# Designing a nanobody against a spinach cysteine proteinase inhibitor

The target was a cysteine proteinase inhibitor from Spinacia oleracea, with this sequence: MRRSLALGGLEPVDPNSPKIQEVSAWAVNQYNKEQGESLKFVRALDAKKQLVNGMNYYIVLEATSDGLPSPNPYLRNNFSVKVYEQASTDTLELLEFKPLLQENARIAIPN

The starting nanobody, numbered sequentially rather than by an antibody scheme, was: DVQLQASGGGSVQAGGSLRLSCVASQNISDFVVVGWYRQVPGSQRERVALIIYDKIIYAGSVEGRFTISRDNAKNSIYLQMNNLKPEDSAVYYCRAVYSRIYWGQGTQVTVSS

Folding the sequences together gives this model.
């Protein structure tokens, strides 16, 4: 019998936890396959989970073409990611993978 | 569909070593997450070691004693287990994440004092 959890609640998760590292790396790989990109997961910056019919993970992560952290804050290398995991079937689904608009992009107005 | 075949378990005296192997049915170079888990009867499976791209994560109880590696040319994932303790006795499972999560069959490790 599955343990009953509060549905719909967002719970913070340690972004350095092995679970978040695994889900993040998978999400970047899935994004690459869907979009023809070659990003490598660098690190998770923030993570939350949400009990639904399964589990949603909401992750802010960095990914770069060489797998190294960017020293330049003006480069768009952070992403907002949502992943659905259904443990009963051992499946993952990438629901959202979007670049975050960097705050420095508003400061670095072209012209 | 990916199949994982784990082997290399057995019985050993405390302080001894074992090397576990896991062979995949297809090329593992695309598997960005591979690892080993273990389970004692009545408990949940616990993470022992993961490779995530080129990063390696160990459970604290095995750090410094166990070494995970992969050989993409042989489609294999290894766990070298040194200085084994009775607490390491468990069924060990390899695991990979690709299109979905794949588990190998367990291999029993028994460490006697």

All structures and binding effects described here were computed, so they are predictions and not laboratory results.

## F31M and V97T

The mutant carrying F31M and V97T was predicted to bind more weakly than the starting design. F31, in CDR1, had no stable contact, whereas V97, in CDR3, lay against E22 and W26 on the target's helix. Threonine keeps valine's branched shape but adds a hydroxyl. No reliable complex emerged to show what either new side chain did, and the starting design remained the incumbent.

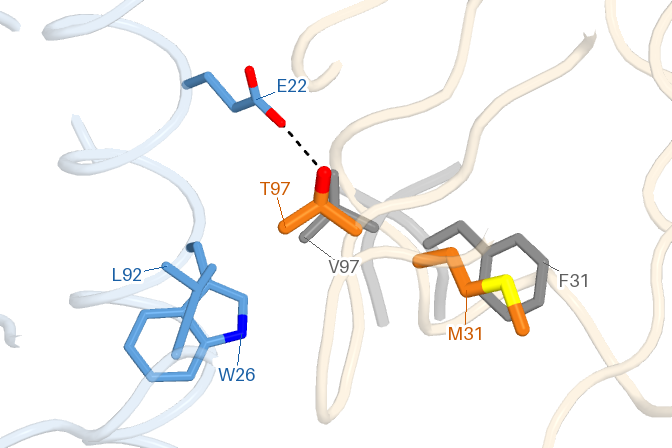
V97T and F31M, with old side chains in gray, new ones in orange and target residues E22, W26 and L92 in blue. These views use one predicted model apiece and draw its polar contacts as dashes; the text counts only contacts that most of the models share.

## D30S and Y53D

Combining D30S with Y53D was predicted to be neutral. D30 had only grazed the target's N29, and serine made no lasting contact. In CDR2, Y53 had rested on target residues K40 and F41, while the shorter aspartate just brushed A25 and F41. The binder's K55 traded its hydrogen bond to the target's V42 backbone for one to Q21, and its I52 picked up the target's E22. Gains and losses may have cancelled, and neither change was kept.

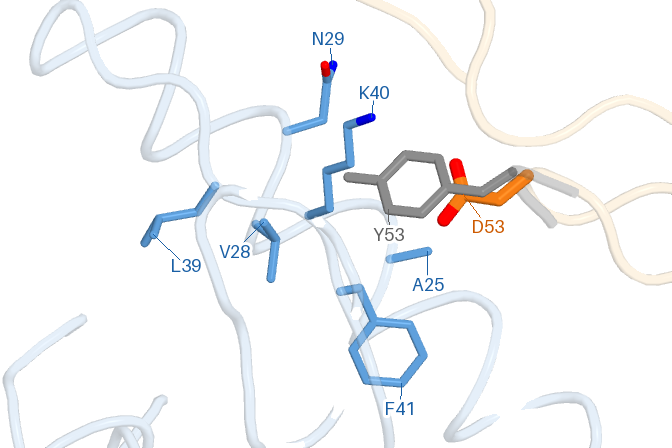
Y53D beside target residues A25, K40 and F41.

## D30L, I57M and Y98R

Computed binding went down with D30L, I57M and Y98R. In the incumbent, I57 of CDR2 covered the target's P18 and Q21, and the backbone of Y98 hydrogen-bonded to the target's W26. Flexible methionine might fit that patch less snugly than isoleucine, but the mutant's placement was too uncertain to assign blame. It was dropped.

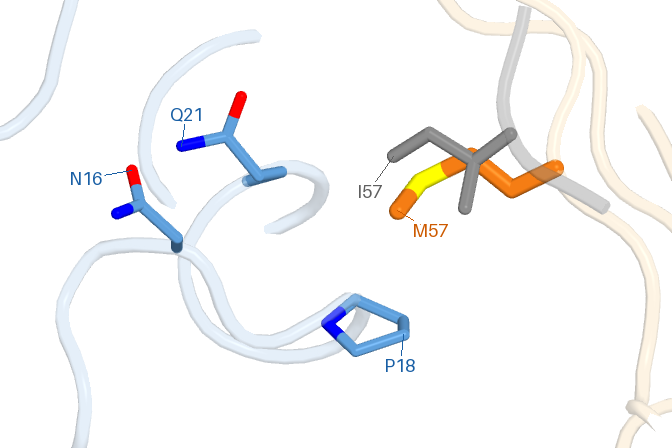
I57M near target residues N16, P18 and Q21.

## K55L, I57L and I101P

K55L, I57L and I101P together were predicted to be strongly deleterious, and gave no dependable pose. Leucine cannot replace the hydrogen bond from K55 to the target's V42. In CDR3, I101 had formed a backbone-to-backbone hydrogen bond with D90 on a target strand. Proline lacks an amide hydrogen and restricts the backbone, so it may have spoiled that pairing. The incumbent stayed.

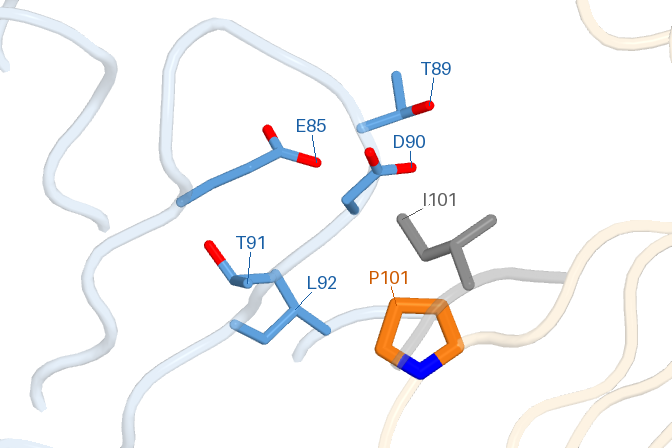
I101P next to target residues E85, D90 and L92.

## K55Q, V97T and I101Y

The mutant with K55Q, V97T and I101Y outperformed the incumbent in silico. Y101 preserved the backbone bond to the target's D90 and reached further than isoleucine, lying across E85, D90 and L92 and hydrogen-bonding to E85. A ring tipped with a hydroxyl plausibly suits this mix of greasy and acidic groups.

T97 stayed against the target's W26 and added a hydrogen bond to E22, while the binder's framework W103 gained one to D90. Q55 lost the bond to the target's V42 and only skimmed Q21. All three changes were carried forward, although V97T had also been in a losing mutant, so its own contribution was unclear.

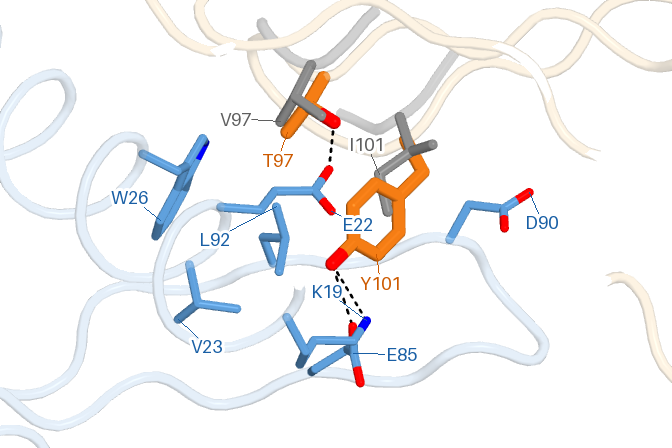
I101Y and V97T among target residues E22, W26, E85, D90 and L92.

## V33L and I52F

With V33L and I52F, computed binding fell sharply. V33 of CDR1 and I52 of CDR2 both pressed on the target's E22, and I52 also met Q21. Larger side chains probably crowded the helix, though there was no trustworthy complex to confirm it. Both were discarded.

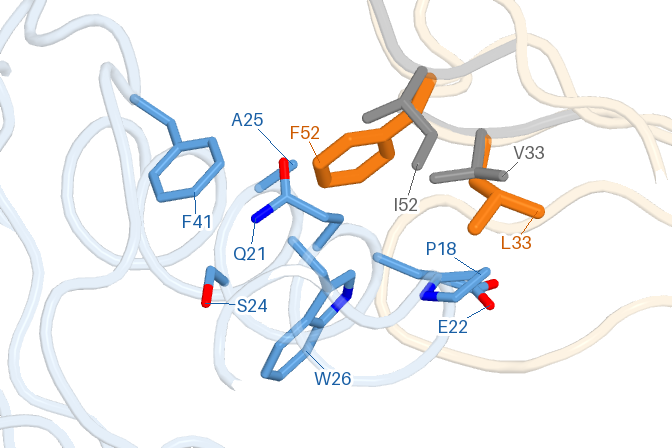
I52F and V33L, overlaid on the earlier design's pose, with target residues Q21, E22 and A25.

## Y53Q and Q55K

Y53Q with Q55K was predicted to bind more tightly. Y53 had been leaning on the target's A25 and F41. Glutamine kept the F41 contact and hydrogen-bonded to its backbone, a natural role for an amide beside a strand. The restored K55 turned a glancing contact with the target's Q21 into a hydrogen bond. Either bond could have helped, and this mutant became the incumbent.

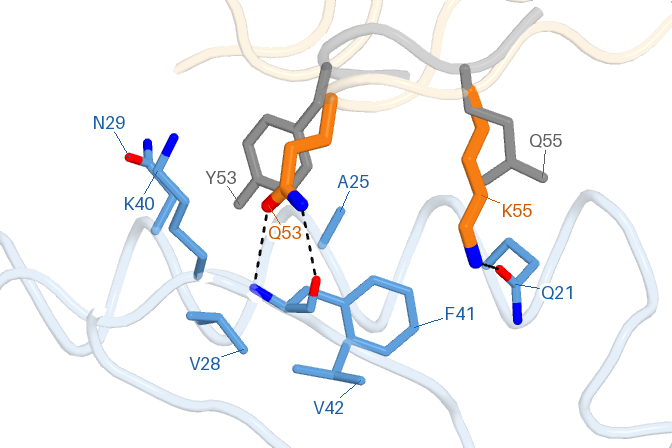
Y53Q and Q55K with target residues Q21, A25 and F41.

## K55H and T97S

The K55H and T97S mutant underperformed badly in silico and could not be placed with confidence. Histidine is shorter than lysine and may not have reached the target's Q21. Serine keeps the hydroxyl that bonded to the target's E22 but lacks threonine's methyl group, which may have helped cover W26. Neither change was retained.

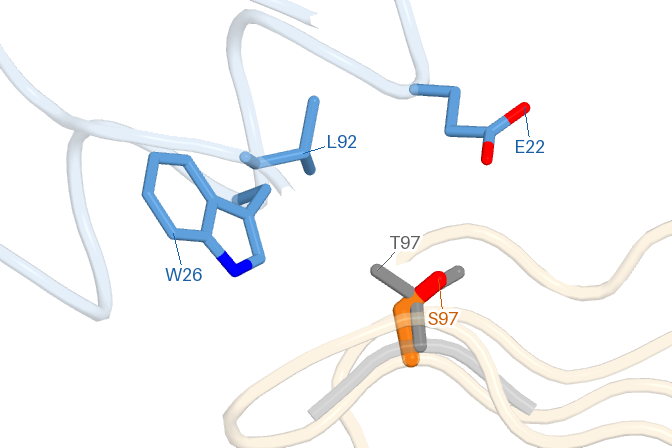
T97S by target residues E22, W26 and L92.

## Q53I, R95H and S99W

Q53I, R95H and S99W were jointly predicted to be deleterious. I53 touched the target's A25 but gave up F41 and its backbone bond. In CDR3, R95 had formed a salt bridge with the target's E22, and histidine offered only a hydrogen bond, though it removed a like charge near K19.

S99 had scarcely met the target's W26 and L92, whereas W99 lay against K33 and bonded to W26 through its backbone. The binder's R100 also gained a bond to the target's D90 backbone. These additions apparently did not cover the losses, and the incumbent stood.

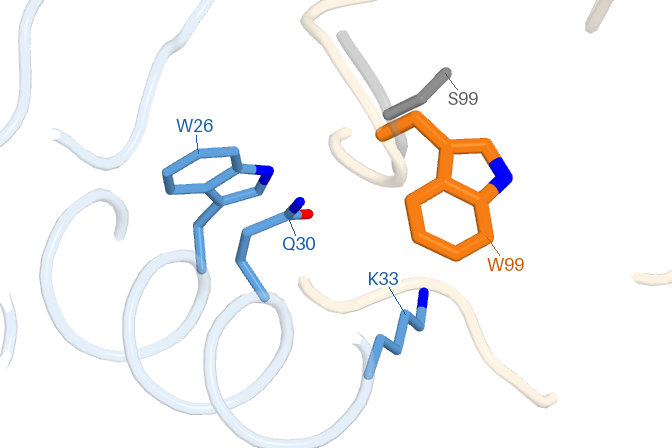
S99W alongside target residues W26, Q30 and K33.

## F31M and V33P

Computed binding went up with F31M and V33P. Like phenylalanine, M31 made no stable contact, and P33 sat on the target's E22 as valine had. Nearby, the binder's D30 backbone gained a hydrogen bond to the target's N29, and its L50 came against E22. The binder's R95 moved away from the target's K19, while T97 lost its bond to E22. Proline may have reshaped CDR1, but the substituted residues' own contacts did not explain the gain. Both changes were adopted.

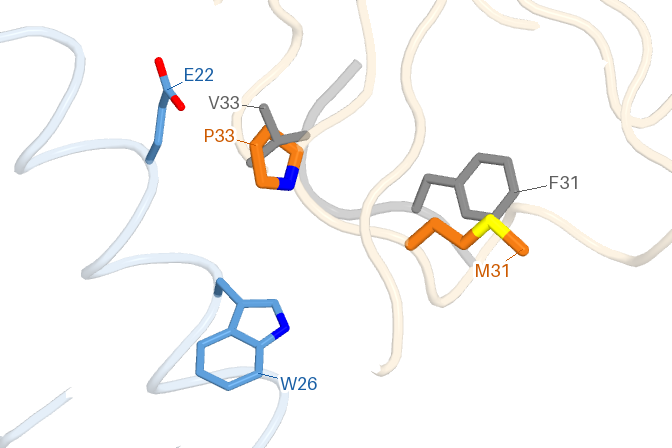
V33P and F31M with target residues E22 and W26.

## V32Q and L50P

The pair V32Q and L50P was predicted to bind far more weakly, with no credible pose. V32 had nestled against the target's A25 and N29, and L50 against E22. Glutamine may have been too long for its spot, and proline could have distorted the strand leading into CDR2. The incumbent was unchanged.

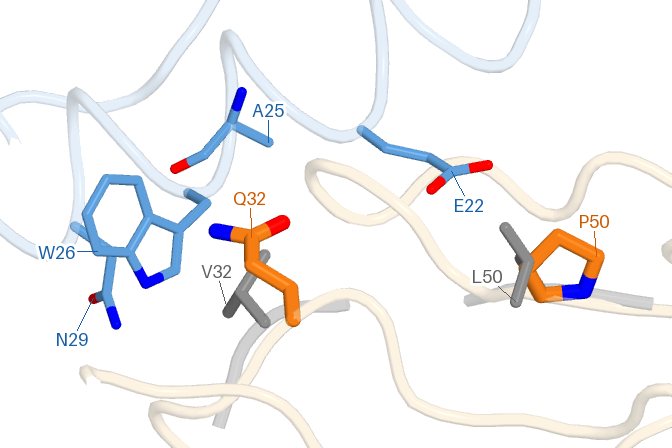
V32Q and L50P, superimposed on the earlier design's pose, with target residues E22, A25, W26 and N29.

## P33A and I52V

P33A combined with I52V was predicted to be beneficial. Both smaller residues still touched the target's E22, although V52 no longer reached Q21. The binder's V32 gained contact with the target's W26, and Q53 with A25, suggesting that less bulk let the helix settle closer.

There were apparent costs: the binder's D30 lost its bond to the target's N29, Y98 left K33, and framework R47 approached the similarly charged K19. This mutant took over as the incumbent.

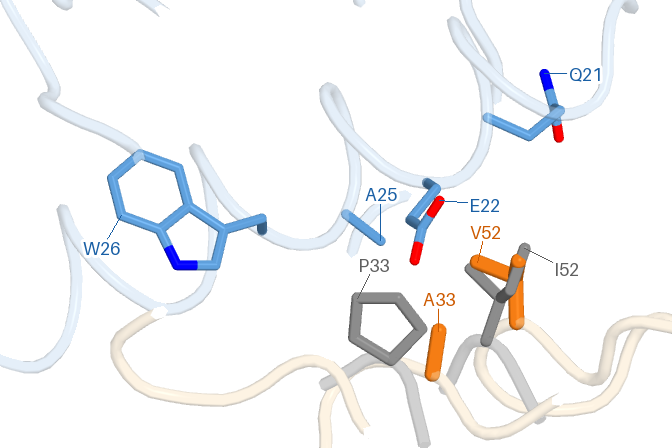
I52V and P33A facing target residues Q21, E22, A25 and W26.

## V32W and Y101W

Introducing V32W and Y101W sent computed binding steeply down and left the pose unresolved. V32 was already fitted against the target's A25, W26 and N29, probably with little room for an indole. At binder position 101, tryptophan stayed aromatic but lacked the hydroxyl available to the target's E85. Both changes were rejected.

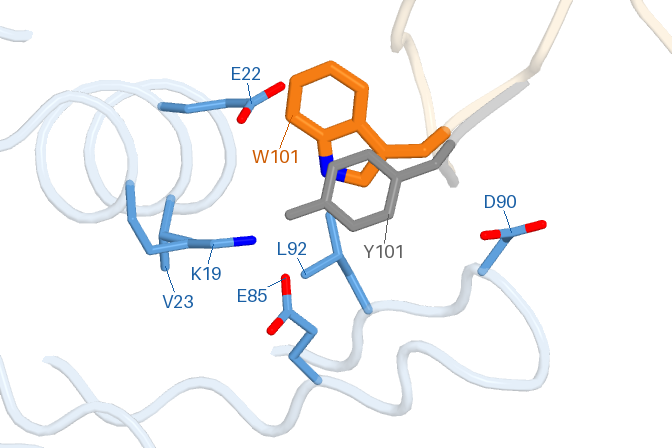
Y101W, laid onto the earlier design's pose, near target residues E85, D90 and L92.

## Q53Y and Y101I

Reverting two positions with Q53Y and Y101I was predicted to be highly deleterious. I101 held on to the target's D90, backbone bond included, but lost E85 and L92. Y53 hydrogen-bonded to the target's A25 backbone but left F41, and the binder's L50 came off E22. This supported the value of Q53 and Y101 as a pair, and both stayed.

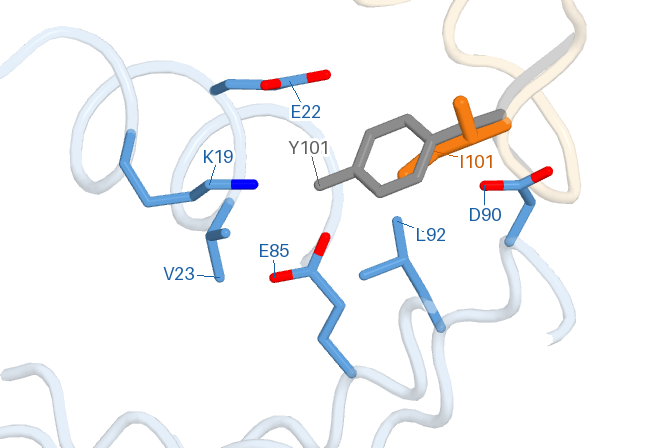
Y101I with target residues E85, D90 and L92.

## R95L, S99R and Y101V

The mutant bearing R95L, S99R and Y101V fell far short of the incumbent in silico. Leucine could not form a salt bridge with the target's E22, and valine was presumably too short to span E85 and L92. Arginine put a large cation where serine had hardly touched the target. Without a convincing complex these effects remained guesses, and nothing was kept.

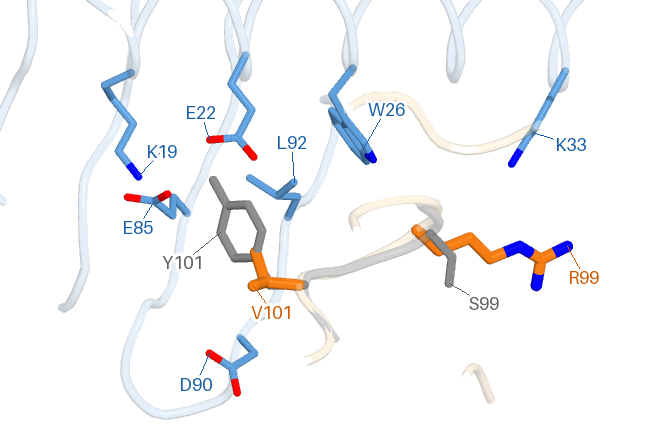
Y101V and S99R, placed on the earlier design's pose, with target residues W26, K33, E85 and L92.

## V52A and S99G

V52A with S99G was predicted to bind much more weakly. A52 touched the target's Q21 instead of E22, and the binder's Q53 lost A25. G99 gained a backbone hydrogen bond to the target's W26. Alanine may have underfilled the space and glycine may have loosened CDR3, but such modest contact shifts did not account for so large a drop. The incumbent held.

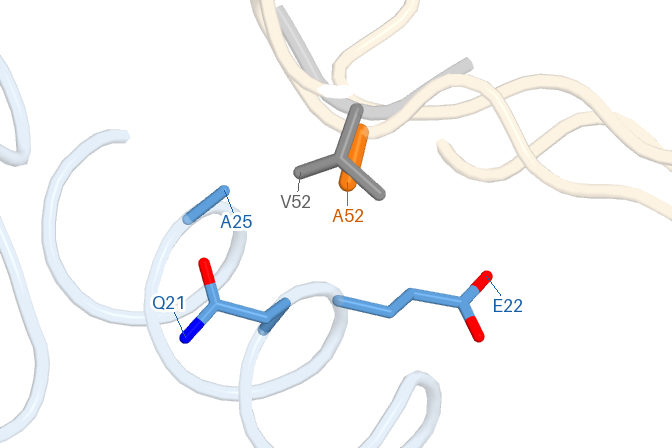
V52A opposite target residues Q21, E22 and A25.

## V32I, V52N and Y101R

A large fall in computed binding followed V32I, V52N and Y101R, and no reliable pose was found. Isoleucine added bulk against the target's helix, and asparagine replaced a nonpolar contact with E22. Arginine might seem a match for the target's acidic E85 and D90, but it lacks tyrosine's ring for covering L92. The mutant was set aside.

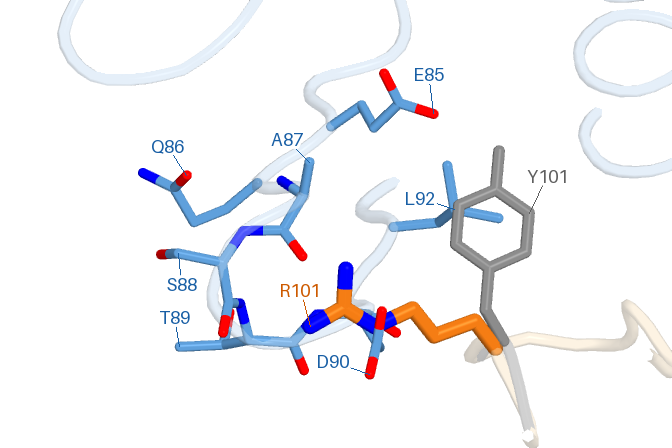
Y101R, mapped onto the earlier design's pose, among target residues E85, D90 and L92.

## R95K and S99T

R95K and S99T left computed binding essentially unchanged. Lysine preserved both the salt bridge to the target's E22 and the proximity to K19, suggesting that either cation could serve. T99 made a backbone bond to the target's W26. The binder's V52 gained the target's Q21 and Y101 gained E22, while A33 and L50 lost E22. The incumbent was retained.

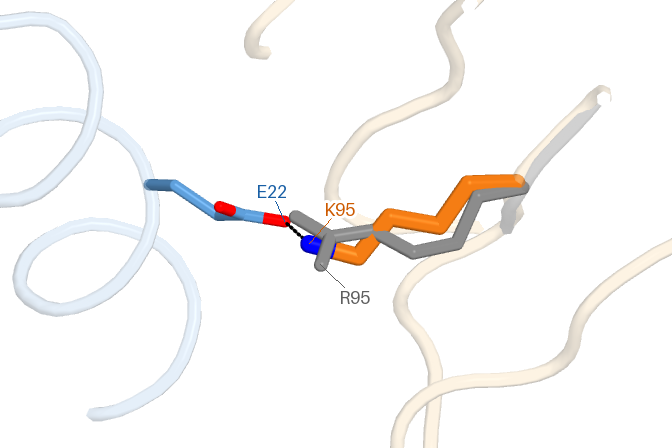
R95K beside target residue E22.

## The final design and what the target wants

The best design overall carried F31M, V33A, I52V, Y53Q, V97T and I101Y. It was predicted to bind far more tightly than the start, with a confidently modelled interface.

Its sequence was: DVQLQASGGGSVQAGGSLRLSCVASQNISDMVAVGWYRQVPGSQRERVALIVQDKIIYAGSVEGRFTISRDNAKNSIYLQMNNLKPEDSAVYYCRATYSRYYWGQGTQVTVSS

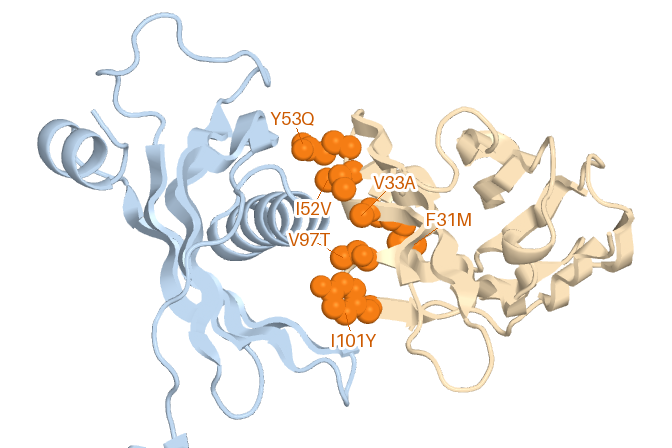
The whole final complex, with the target in pale blue, the binder in pale orange and side chains that differ from the start as orange spheres.

Because changes always came in groups, the preferences at single positions are inferences. Along the target's helix, the predictions favor compact nonpolar binder residues: V32 against A25, W26 and N29, and A33, L50 and V52 around E22. They also favor a cation at binder position 95 to pair with E22, and T97, which hydrogen-bonded to E22 in the final model while touching W26. At the edges, the binder's I57 covered P18, K55 bonded to Q21, and Q53 lay against A25 and F41.

On the target's strands, the predictions favor tyrosine at binder position 101, pairing its backbone with D90, covering L92 and hydrogen-bonding to E85. The binder's R100 and W103 supported it with a salt bridge and a hydrogen bond to D90.

The predictions argue against extra bulk at binder positions 32, 33 and 52, shrinking 52 to alanine, proline at 50 or 101, losing the charge at 95, and replacing Y101.